# Fitting an antibody to a molybdopterin synthase sulfur carrier subunit

An exposed patch of hydrophobic side chains offers a binder surface to bury, but burying nearby charges and backbone groups costs energy unless they find new partners. The site on this target, the molybdopterin synthase sulfur carrier subunit from an unclassified Phylobacterium-like name, Phenylobacterium, posed both problems: it combined oily strands, charged loops and a glycine-rich tail. All structures and effects described here came from computation, and none was measured in an experiment.

Target sequence: MTTTACAPPRPAGLPSAALHVLFFGKVADQFGRSLHLVIPPQGCPLSAVKSALADLVDGGAQALSASGVRAAVAQELVLDDTAWVRPGQEVAFFSAFSGG

Starting antibody Fv: VH: EVQLQQSGPELVQPGASVKISCKTSGYTIDEHFTHWVKQSHGKSLEWIGGIFEAIKIISYKQSFKDKATLTVDKSSSTAYMELNSLTSEDSAVYYCATEDLKYWGQGTLVTVSA VL: DILLTQSPAILSVSPGERVSFSCRASQSVRDELHWFQQRINGSPRLLIEYATNLESGIPSRFSGSGSGTDFTLTINSVESEDIADYYCQQSYQIPLTFGSGTKLEIK

A model of the two together, with the target as the first chain:
């Protein structure tokens, strides 16, 4: 099994595969409402997506690991970070079940 | 301030359907997960499911998958739950609640006549 | 589904007494256990989120403790306004589940 780490969007060039990432609630304060992330053509685990996102902004890792932050991949709630993500899918992060 | 206002009580016959509304203010209904909860008289609370319209997620407890249908109308800021094929076991108070379960509607009593 | 077992079913106490409510989960929910109060004819009211975090506006006589499978809600000195049913709820796993509840009565 070969797993390639996800990477942030590159400058204008030849990105081969992209993941649309959406943010809602408090995580949007850190990341904005959306961005694109370049990922391997075969996909990667959600944990790799979170690692790549954590490197993009100050406080990103803390925002994504905060209590009550949930993820969805391709319109399904995920229980953990092992969920596989493929190019062309949509990943959403949002605050749920948290009062703050 | 977040507020959820539910439609009024329903008295219905077995086999009928009802549609309960949950109108929200101070809450962007389509960009948040909205919960629905059942409480039979004198019993505990039972999660029915929830909906996050902006990302097209609808999640149901398995026992409610064929009983309940959740929708959201973002233009009116209203969530809906439709219950079909009603039996006396569906008589309960039904609540909508915000994603953090901090704000709840006042409840909608559904009574299915024998 | 994660079963939450609350005990006892009924607590009868005098005003000013300390009371504790027990909630046991059928598997670890880590800290994702929350407490609700429901007065007669009222909607549920969130008291404590994530086992120990007191919600804004909730009196400081309420506190929560525990993690994993065993959780406790405590009222340090019961007041008459605390007469209600109390429920625990877990958010670790879908479906969300609630405990069977503990009724608090004043003698």
């Amino acid at each position: 099994m070969t797993t390639t780490a996800c990477a942030p969007p590159r400058p204008a060039g030849l990105p081969s595969a992209a993941l649309h990432v959406l943010f809602f609630g408090k995580v949007a304060d850190q990341f904005g409402r959306s961005l694109h992330l370049v990922i391997p053509p075969q996909g990667c685990p959600l944990s790799a997506v979170k690692s790549a996102l954590a490197d993009l902004v100050d406080g990103g890792a803390q925002a994504l690991s905060a209590s009550g932050v949930r993820a969805a991949v391709a319109q399904e709630l995920v229980l953990d970070d092992t969920a596989w993500v493929r190019p062309g899918q949509e990943v959403a992060f949002f605050s749920a079940f948290s009062g703050g | 301030e977040v507020q959820l206002q539910q439609s009024g009580p329903e008295l219905v016959q077995p086999g009928a359907s009802v549609k309960i509304s949950c109108k929200t203010s101070g809450y962007t209904i389509d960009e948040h997960f909205t919960h629905w909860v059942k409480q039979s008289h004198g019993k505990s609370l039972e999660w029915i499911g929830g909906i996050f319209e902006a990302i097209k997620i609808i999640s149901y407890k398995q026992s409610f998958k064929d009983k309940a249908t959740l929708t959201v109308d973002k233009s009116s800021s209203t969530a809906y739950m439709e219950l079909n094929s009603l039996t006396s076991e569906d008589s309960a108070v039904y609540y909508c609640a915000t994603e953090d379960l901090k704000y709840w509607g006042q409840g909608t009593l559904v009574t299915v006549s024998a | 589904d994660i079963l939450l077992t609350q005990s006892p079913a009924i607590l009868s106490v005098s005003p000013g007494e300390r009371v504790s409510f027990s909630c046991r989960a059928s598997q670890s929910v880590r800290d994702e256990l929350h407490w609700f109060q429901q007065r007669i004819n009222g909607s549920p009211r969130l008291l404590i989120e994530y086992a120990t975090n007191l919600e804004s506006g909730i009196p400081s006589r309420f506190s929560g403790s525990g993690s994993g499978t065993d959780f406790t809600l405590t009222i340090n000195s019961v007041e008459s306004e605390d007469i209600a049913d109390y429920y625990c709820q877990q958010s670790y796993q879908i479906p969300l589940t609630f405990g069977s509840g503990t009724k608090l009565e004043i003698k």

Numbering runs sequentially along each chain and follows no antibody scheme. HC and LC mark the binder's heavy and light chains, and residues without a chain label belong to the target. A script chose the substitutions, and each candidate was built from and compared with the working design, the best so far.

At the start, HC CDR-H2 lay across the target's F24, A92 and F94. Both chains met F97 in the tail, while HC E31 and LC E32 formed salt bridges with R33 and R70, respectively.

## HC T28A

HC T28A left computed binding essentially unchanged and was not kept. Neither threonine nor alanine at this CDR-H1 position made steady contact with the target, so there was probably little to lose.

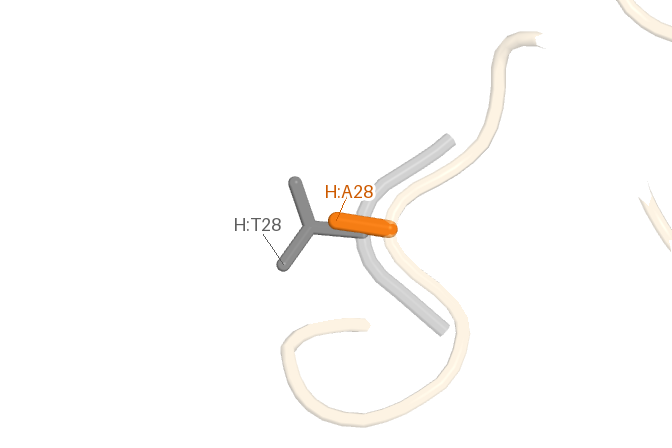
HC T28A, with no target residue near enough to draw; close-ups show old side chains in gray, new ones in orange and target residues in blue. Dashes in these pictures mark polar contacts in a single prediction; some don't hold up in repeat predictions, and the text doesn't count them.

## HC F52L

With HC F52L, computed binding fell sharply. The CDR-H2 phenylalanine had rested against F24 and F94, whereas the leucine candidate had no reliable placement on the target. Leucine is also hydrophobic, which suggests that the ring's size and flat shape mattered.

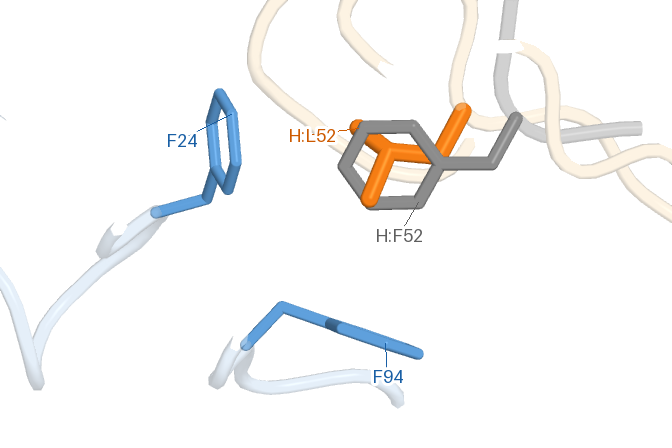
HC F52L beside target F24 and F94.

## HC E99L

HC E99L was predicted to make little difference and was not adopted. This CDR-H3 position lost its backbone hydrogen bond to F97, and leucine only grazed the target's G99 and G100. New contacts, including HC F33 against F94, may have compensated.

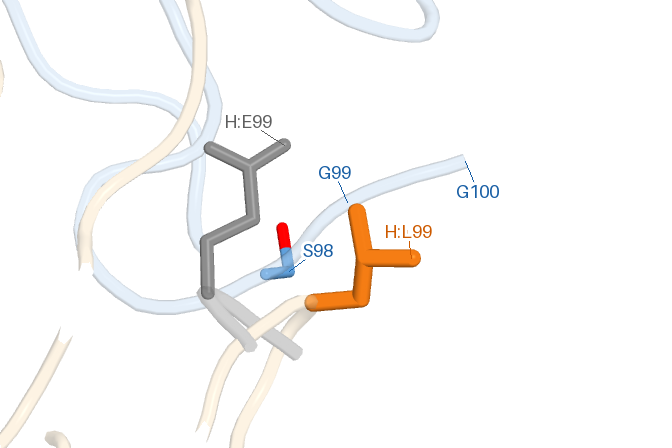
HC E99L near target S98, G99 and G100, with the old binder laid onto the new pose.

## HC D100G

HC D100G was expected to help, and it entered the working design. Aspartate in CDR-H3 had touched S98 and G99; glycine instead made a backbone hydrogen bond with A96. HC F33 gained contact with F94, although the HC E99 bond to F97 disappeared. Removing a charged side chain and loosening the loop plausibly let the tail settle more favorably.

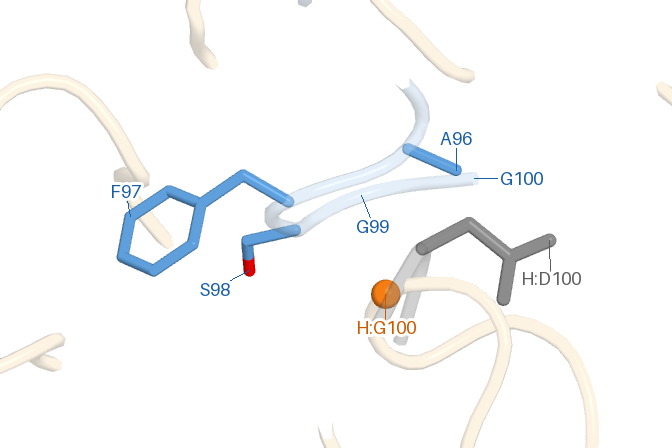
HC D100G alongside the target tail from A96 to G100.

## HC F33I/A54R

Together, HC F33I/A54R raised computed binding, and both were carried forward. In CDR-H1, phenylalanine had touched L77, F94 and F97, while isoleucine kept only F94. Arginine in CDR-H2 retained alanine's contact with F24 and added a salt bridge to E90.

HC G100 lost its bond to A96, but F97 acquired new neighbors in HC L101, LC H34 and LC L46. The gain could have come from this repacking, the salt bridge or both.

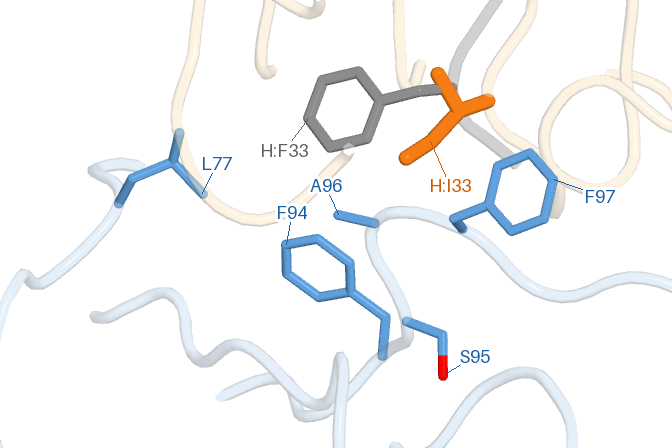
HC F33I with target L77 and F94 through F97.

## LC H34G

LC H34G was predicted to destabilize the complex. The CDR-L1 histidine had pressed against F97, and its removal also cost the HC L101 and LC L46 contacts with that ring. Glycine and HC G100 each gained a backbone hydrogen bond to G99, apparently too little to repay the lost packing.

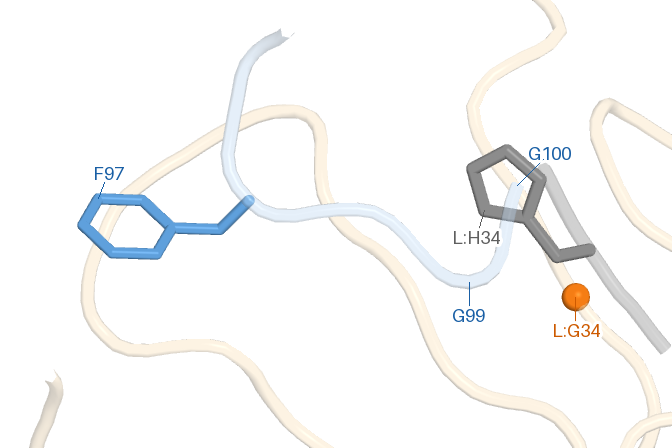
LC H34G near target F97, G99 and G100.

## LC Y50S

By the model, LC Y50S made the antibody less likely to bind. The CDR-L2 tyrosine had covered S67, G68 and F97 and hydrogen-bonded to the F97 backbone. Serine kept a hydroxyl but made no lasting contact, probably for lack of reach. HC L101 and LC L46 again parted from F97.

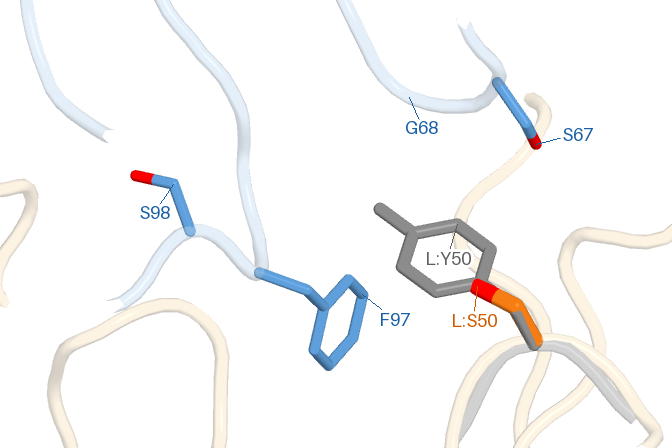
LC Y50S with target S67, G68, F97 and S98.

## HC F52T/E99H/G100N

HC F52T/E99H/G100N was expected to hurt badly. No dependable pose emerged. The two CDR-H3 positions had only brushed the tail, whereas HC F52 had packed against F24 and F94. Losing that ring was a likely cause, given HC F52L, though the other substitutions may have contributed.

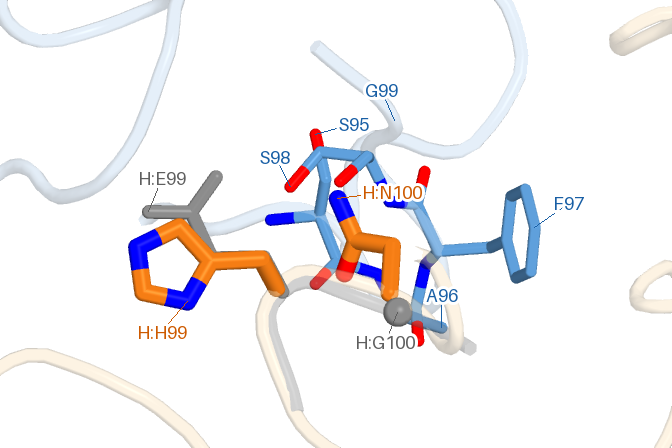
HC G100N and E99H near target S95 through G99, with the variant laid onto the earlier design's pose.

## HC I33Y/F52L/I55L

Computed binding dropped steeply for HC I33Y/F52L/I55L. Tyrosine still touched F94, and HC L55 kept isoleucine's contacts with F24, A92 and F94. HC L52, however, lost F24 and scarcely reached F94, and two light-chain hydrogen bonds to the tail vanished. Since HC F52L had been damaging alone, this candidate said little about the other two substitutions.

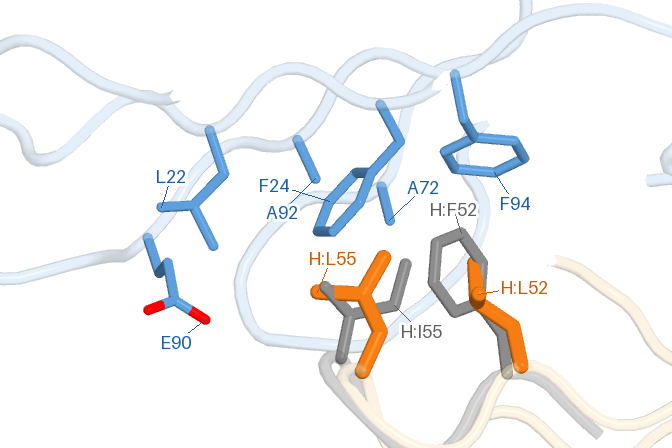
HC I55L and F52L against target L22, F24, A72, E90, A92 and F94.

## HC I55Y/LC Y50V

HC I55Y/LC Y50V made binding far less likely, according to the model, which could not place the antibody with confidence. Tyrosine may have been too bulky for isoleucine's seat among F24, A92 and F94. Valine, meanwhile, removed the ring and hydroxyl that had engaged S67, G68 and F97. Either could have been responsible.

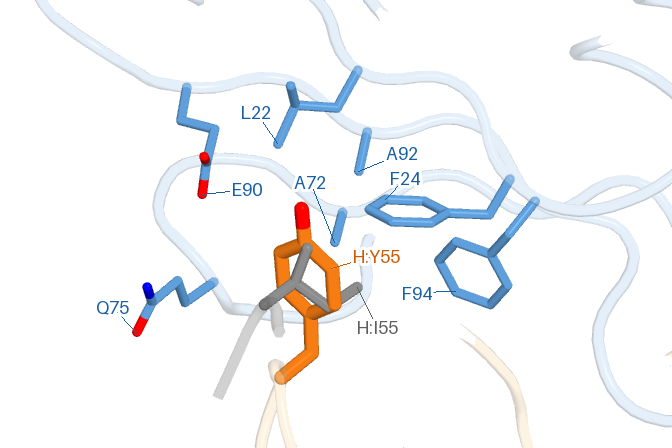
HC I55Y amid target residues including F24, A92 and F94.

## HC E31Y/LC S91F

The pair HC E31Y/LC S91F was predicted to destabilize the complex greatly. HC position 31 still touched F24, and LC position 91 in CDR-L3 kept both its F97 contact and its backbone bond to R70. Yet F97 exchanged HC L101, LC H34 and LC L46 for HC I33 and HC H35. The larger LC side chain may have displaced it, though neither substitution was tested alone.

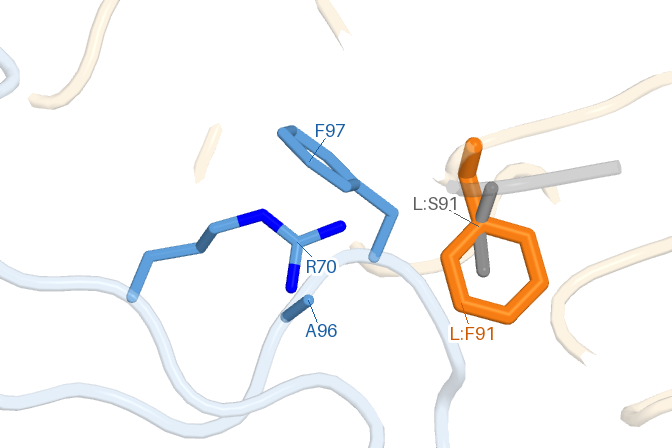
LC S91F beside target R70, A96 and F97.

## HC F52K/L101F

HC F52K/L101F sent computed binding far down. With no trustworthy pose, the new contacts could not be read. Lysine put a charge where a ring had met F24 and F94, a plausible liability that obscured any effect of enlarging HC L101, the CDR-H3 neighbor of F97.

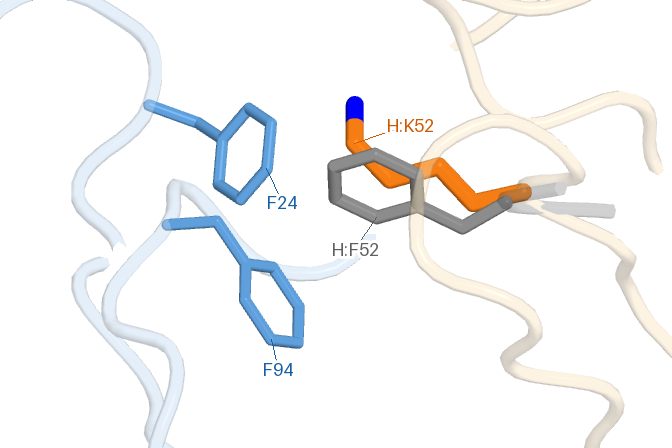
HC F52K facing target F24 and F94.

## HC I57L/L101F/LC L96F

HC I57L/L101F/LC L96F was predicted to stabilize the complex and became the working design. In CDR-H2, HC L57 kept L77 and traded Q75 for E76 and F94. HC F101 maintained contact with F97, while LC F96 in CDR-L3 reached A96 and F97, where leucine had made no steady contact.

HC I33 also gained packing along the tail and a backbone hydrogen bond with S98, although LC E49 and LC Y50 lost their bonds to the tail. A fuller aromatic enclosure of F97 might explain the gain, but no single substitution could be credited.

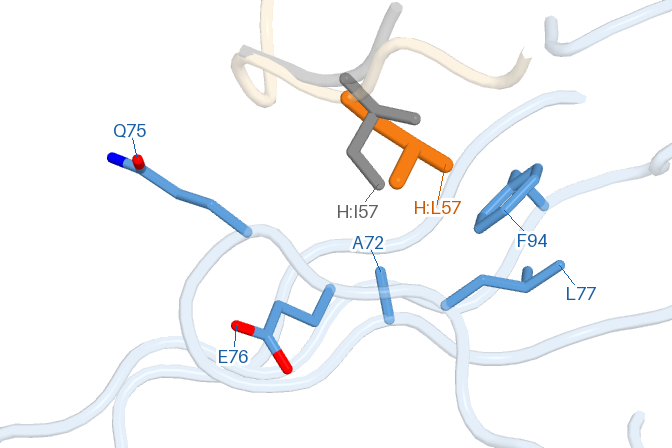
HC I57L with target A72, Q75, E76, L77 and F94.

## HC F101N/LC D31G/E49G

Computed binding went down with HC F101N/LC D31G/E49G. Asparagine still touched F97 but offered it a smaller, polar surface. In CDR-L1, glycine gave up the hydrogen bond from LC D31 to S67, while framework position LC 49 remained marginal. HC I33 also lost hold of S98 and G99. These losses presumably outweighed gains such as a bond from HC H35 to the A96 backbone.

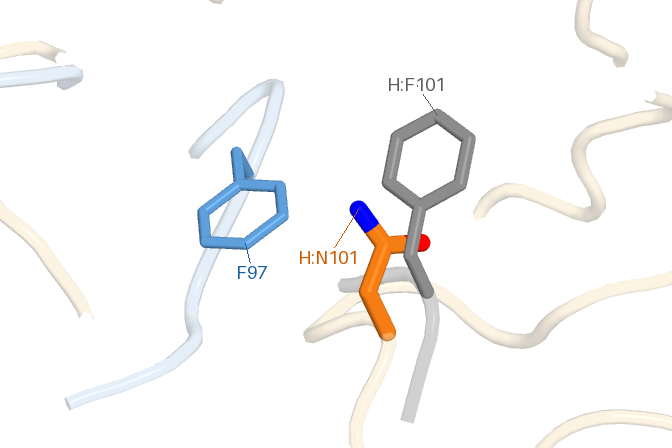
HC F101N next to target F97.

## HC R54N/E99Y/LC I94F

HC R54N/E99Y/LC I94F was expected to hurt considerably. Asparagine kept the F24 contact, tyrosine met G99, and the CDR-L3 phenylalanine packed against L77 and A96, where isoleucine had barely reached L77. The added bulk may have shifted the tail, since HC I33 lost S98 and G99, but the contacts did not clearly explain so large a drop.

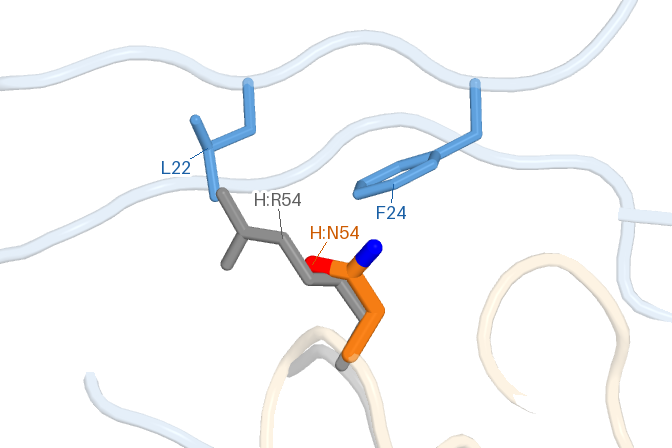
HC R54N near target L22 and F24.

## LC S91G

LC S91G lowered the modelled likelihood of binding. The backbone bond to R70 survived, but this position no longer touched F97, and HC I33 again released S98 and G99. Serine's small side chain probably helped position the ring.

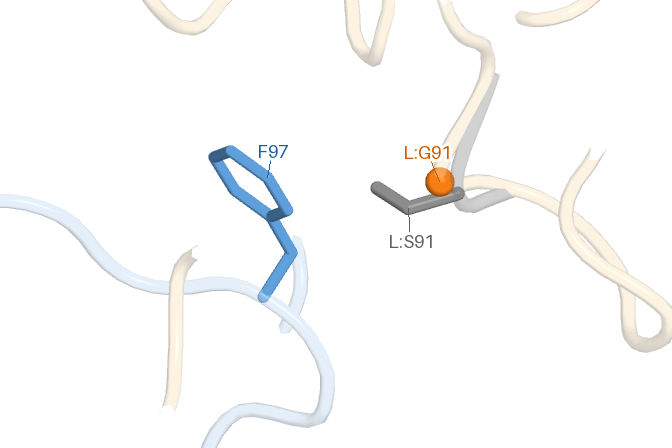
LC S91G beside target F97.

## HC I55L/LC S91D

A large fall in computed binding followed HC I55L/LC S91D. Both positions kept their partners, F24, A92 and F94 for leucine and R70 and F97 for aspartate, but HC I33 lost S98 and G99. A carboxylate beside F97 could have been costly to bury, and leucine's different branching may have fitted less well. The two effects could not be separated.

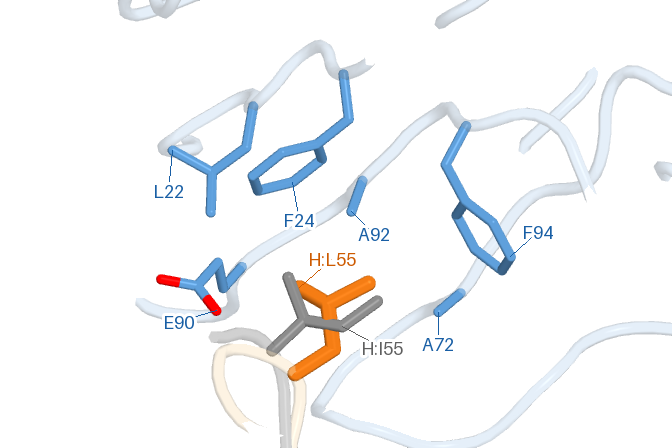
HC I55L with target residues including F24, A92 and F94.

## The final design

The best design carried HC F33I/A54R/I57L/D100G/L101F and LC L96F. Its computed binding was far better than the start's, and its interface was predicted with confidence.

Final sequence: VH: EVQLQQSGPELVQPGASVKISCKTSGYTIDEHITHWVKQSHGKSLEWIGGIFERIKLISYKQSFKDKATLTVDKSSSTAYMELNSLTSEDSAVYYCATEGFKYWGQGTLVTVSA VL: DILLTQSPAILSVSPGERVSFSCRASQSVRDELHWFQQRINGSPRLLIEYATNLESGIPSRFSGSGSGTDFTLTINSVESEDIADYYCQQSYQIPFTFGSGTKLEIK

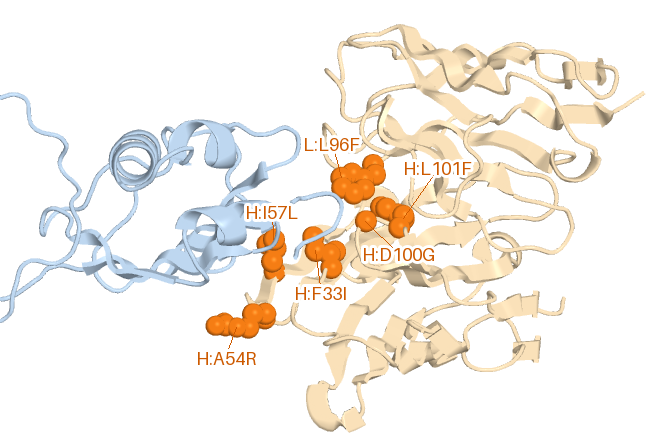
The final complex, with the target in pale blue, the binder in pale orange and side chains that differ from the start as orange spheres.

## What this target wants from a binder

The predictions favored covering two hydrophobic regions. On the strands, HC F52 supplied an aromatic ring against F24 and F94, supported by aliphatic HC I33, I55 and L57. Every candidate that replaced HC F52 fared far worse, though only leucine was tested alone. In the tail, F97 was enclosed by HC F101 and LC H34, L46, S91 and F96.

Around these regions, the favored design had glycine at HC 100, tyrosine at LC 50 against S67, and a backbone bond from HC I33 to S98. Acidic HC E31 and LC E32 paired with R33 and R70. HC R54 lay against F24, but its salt bridge to E90 was absent from the final model.

The predictions argued against stripping side chains from LC H34, Y50 or S91 and, less directly, against bulk or charge at LC 91 or changes to HC I55. New hydrogen bonds did not rescue candidates that had weakened the packing around F97.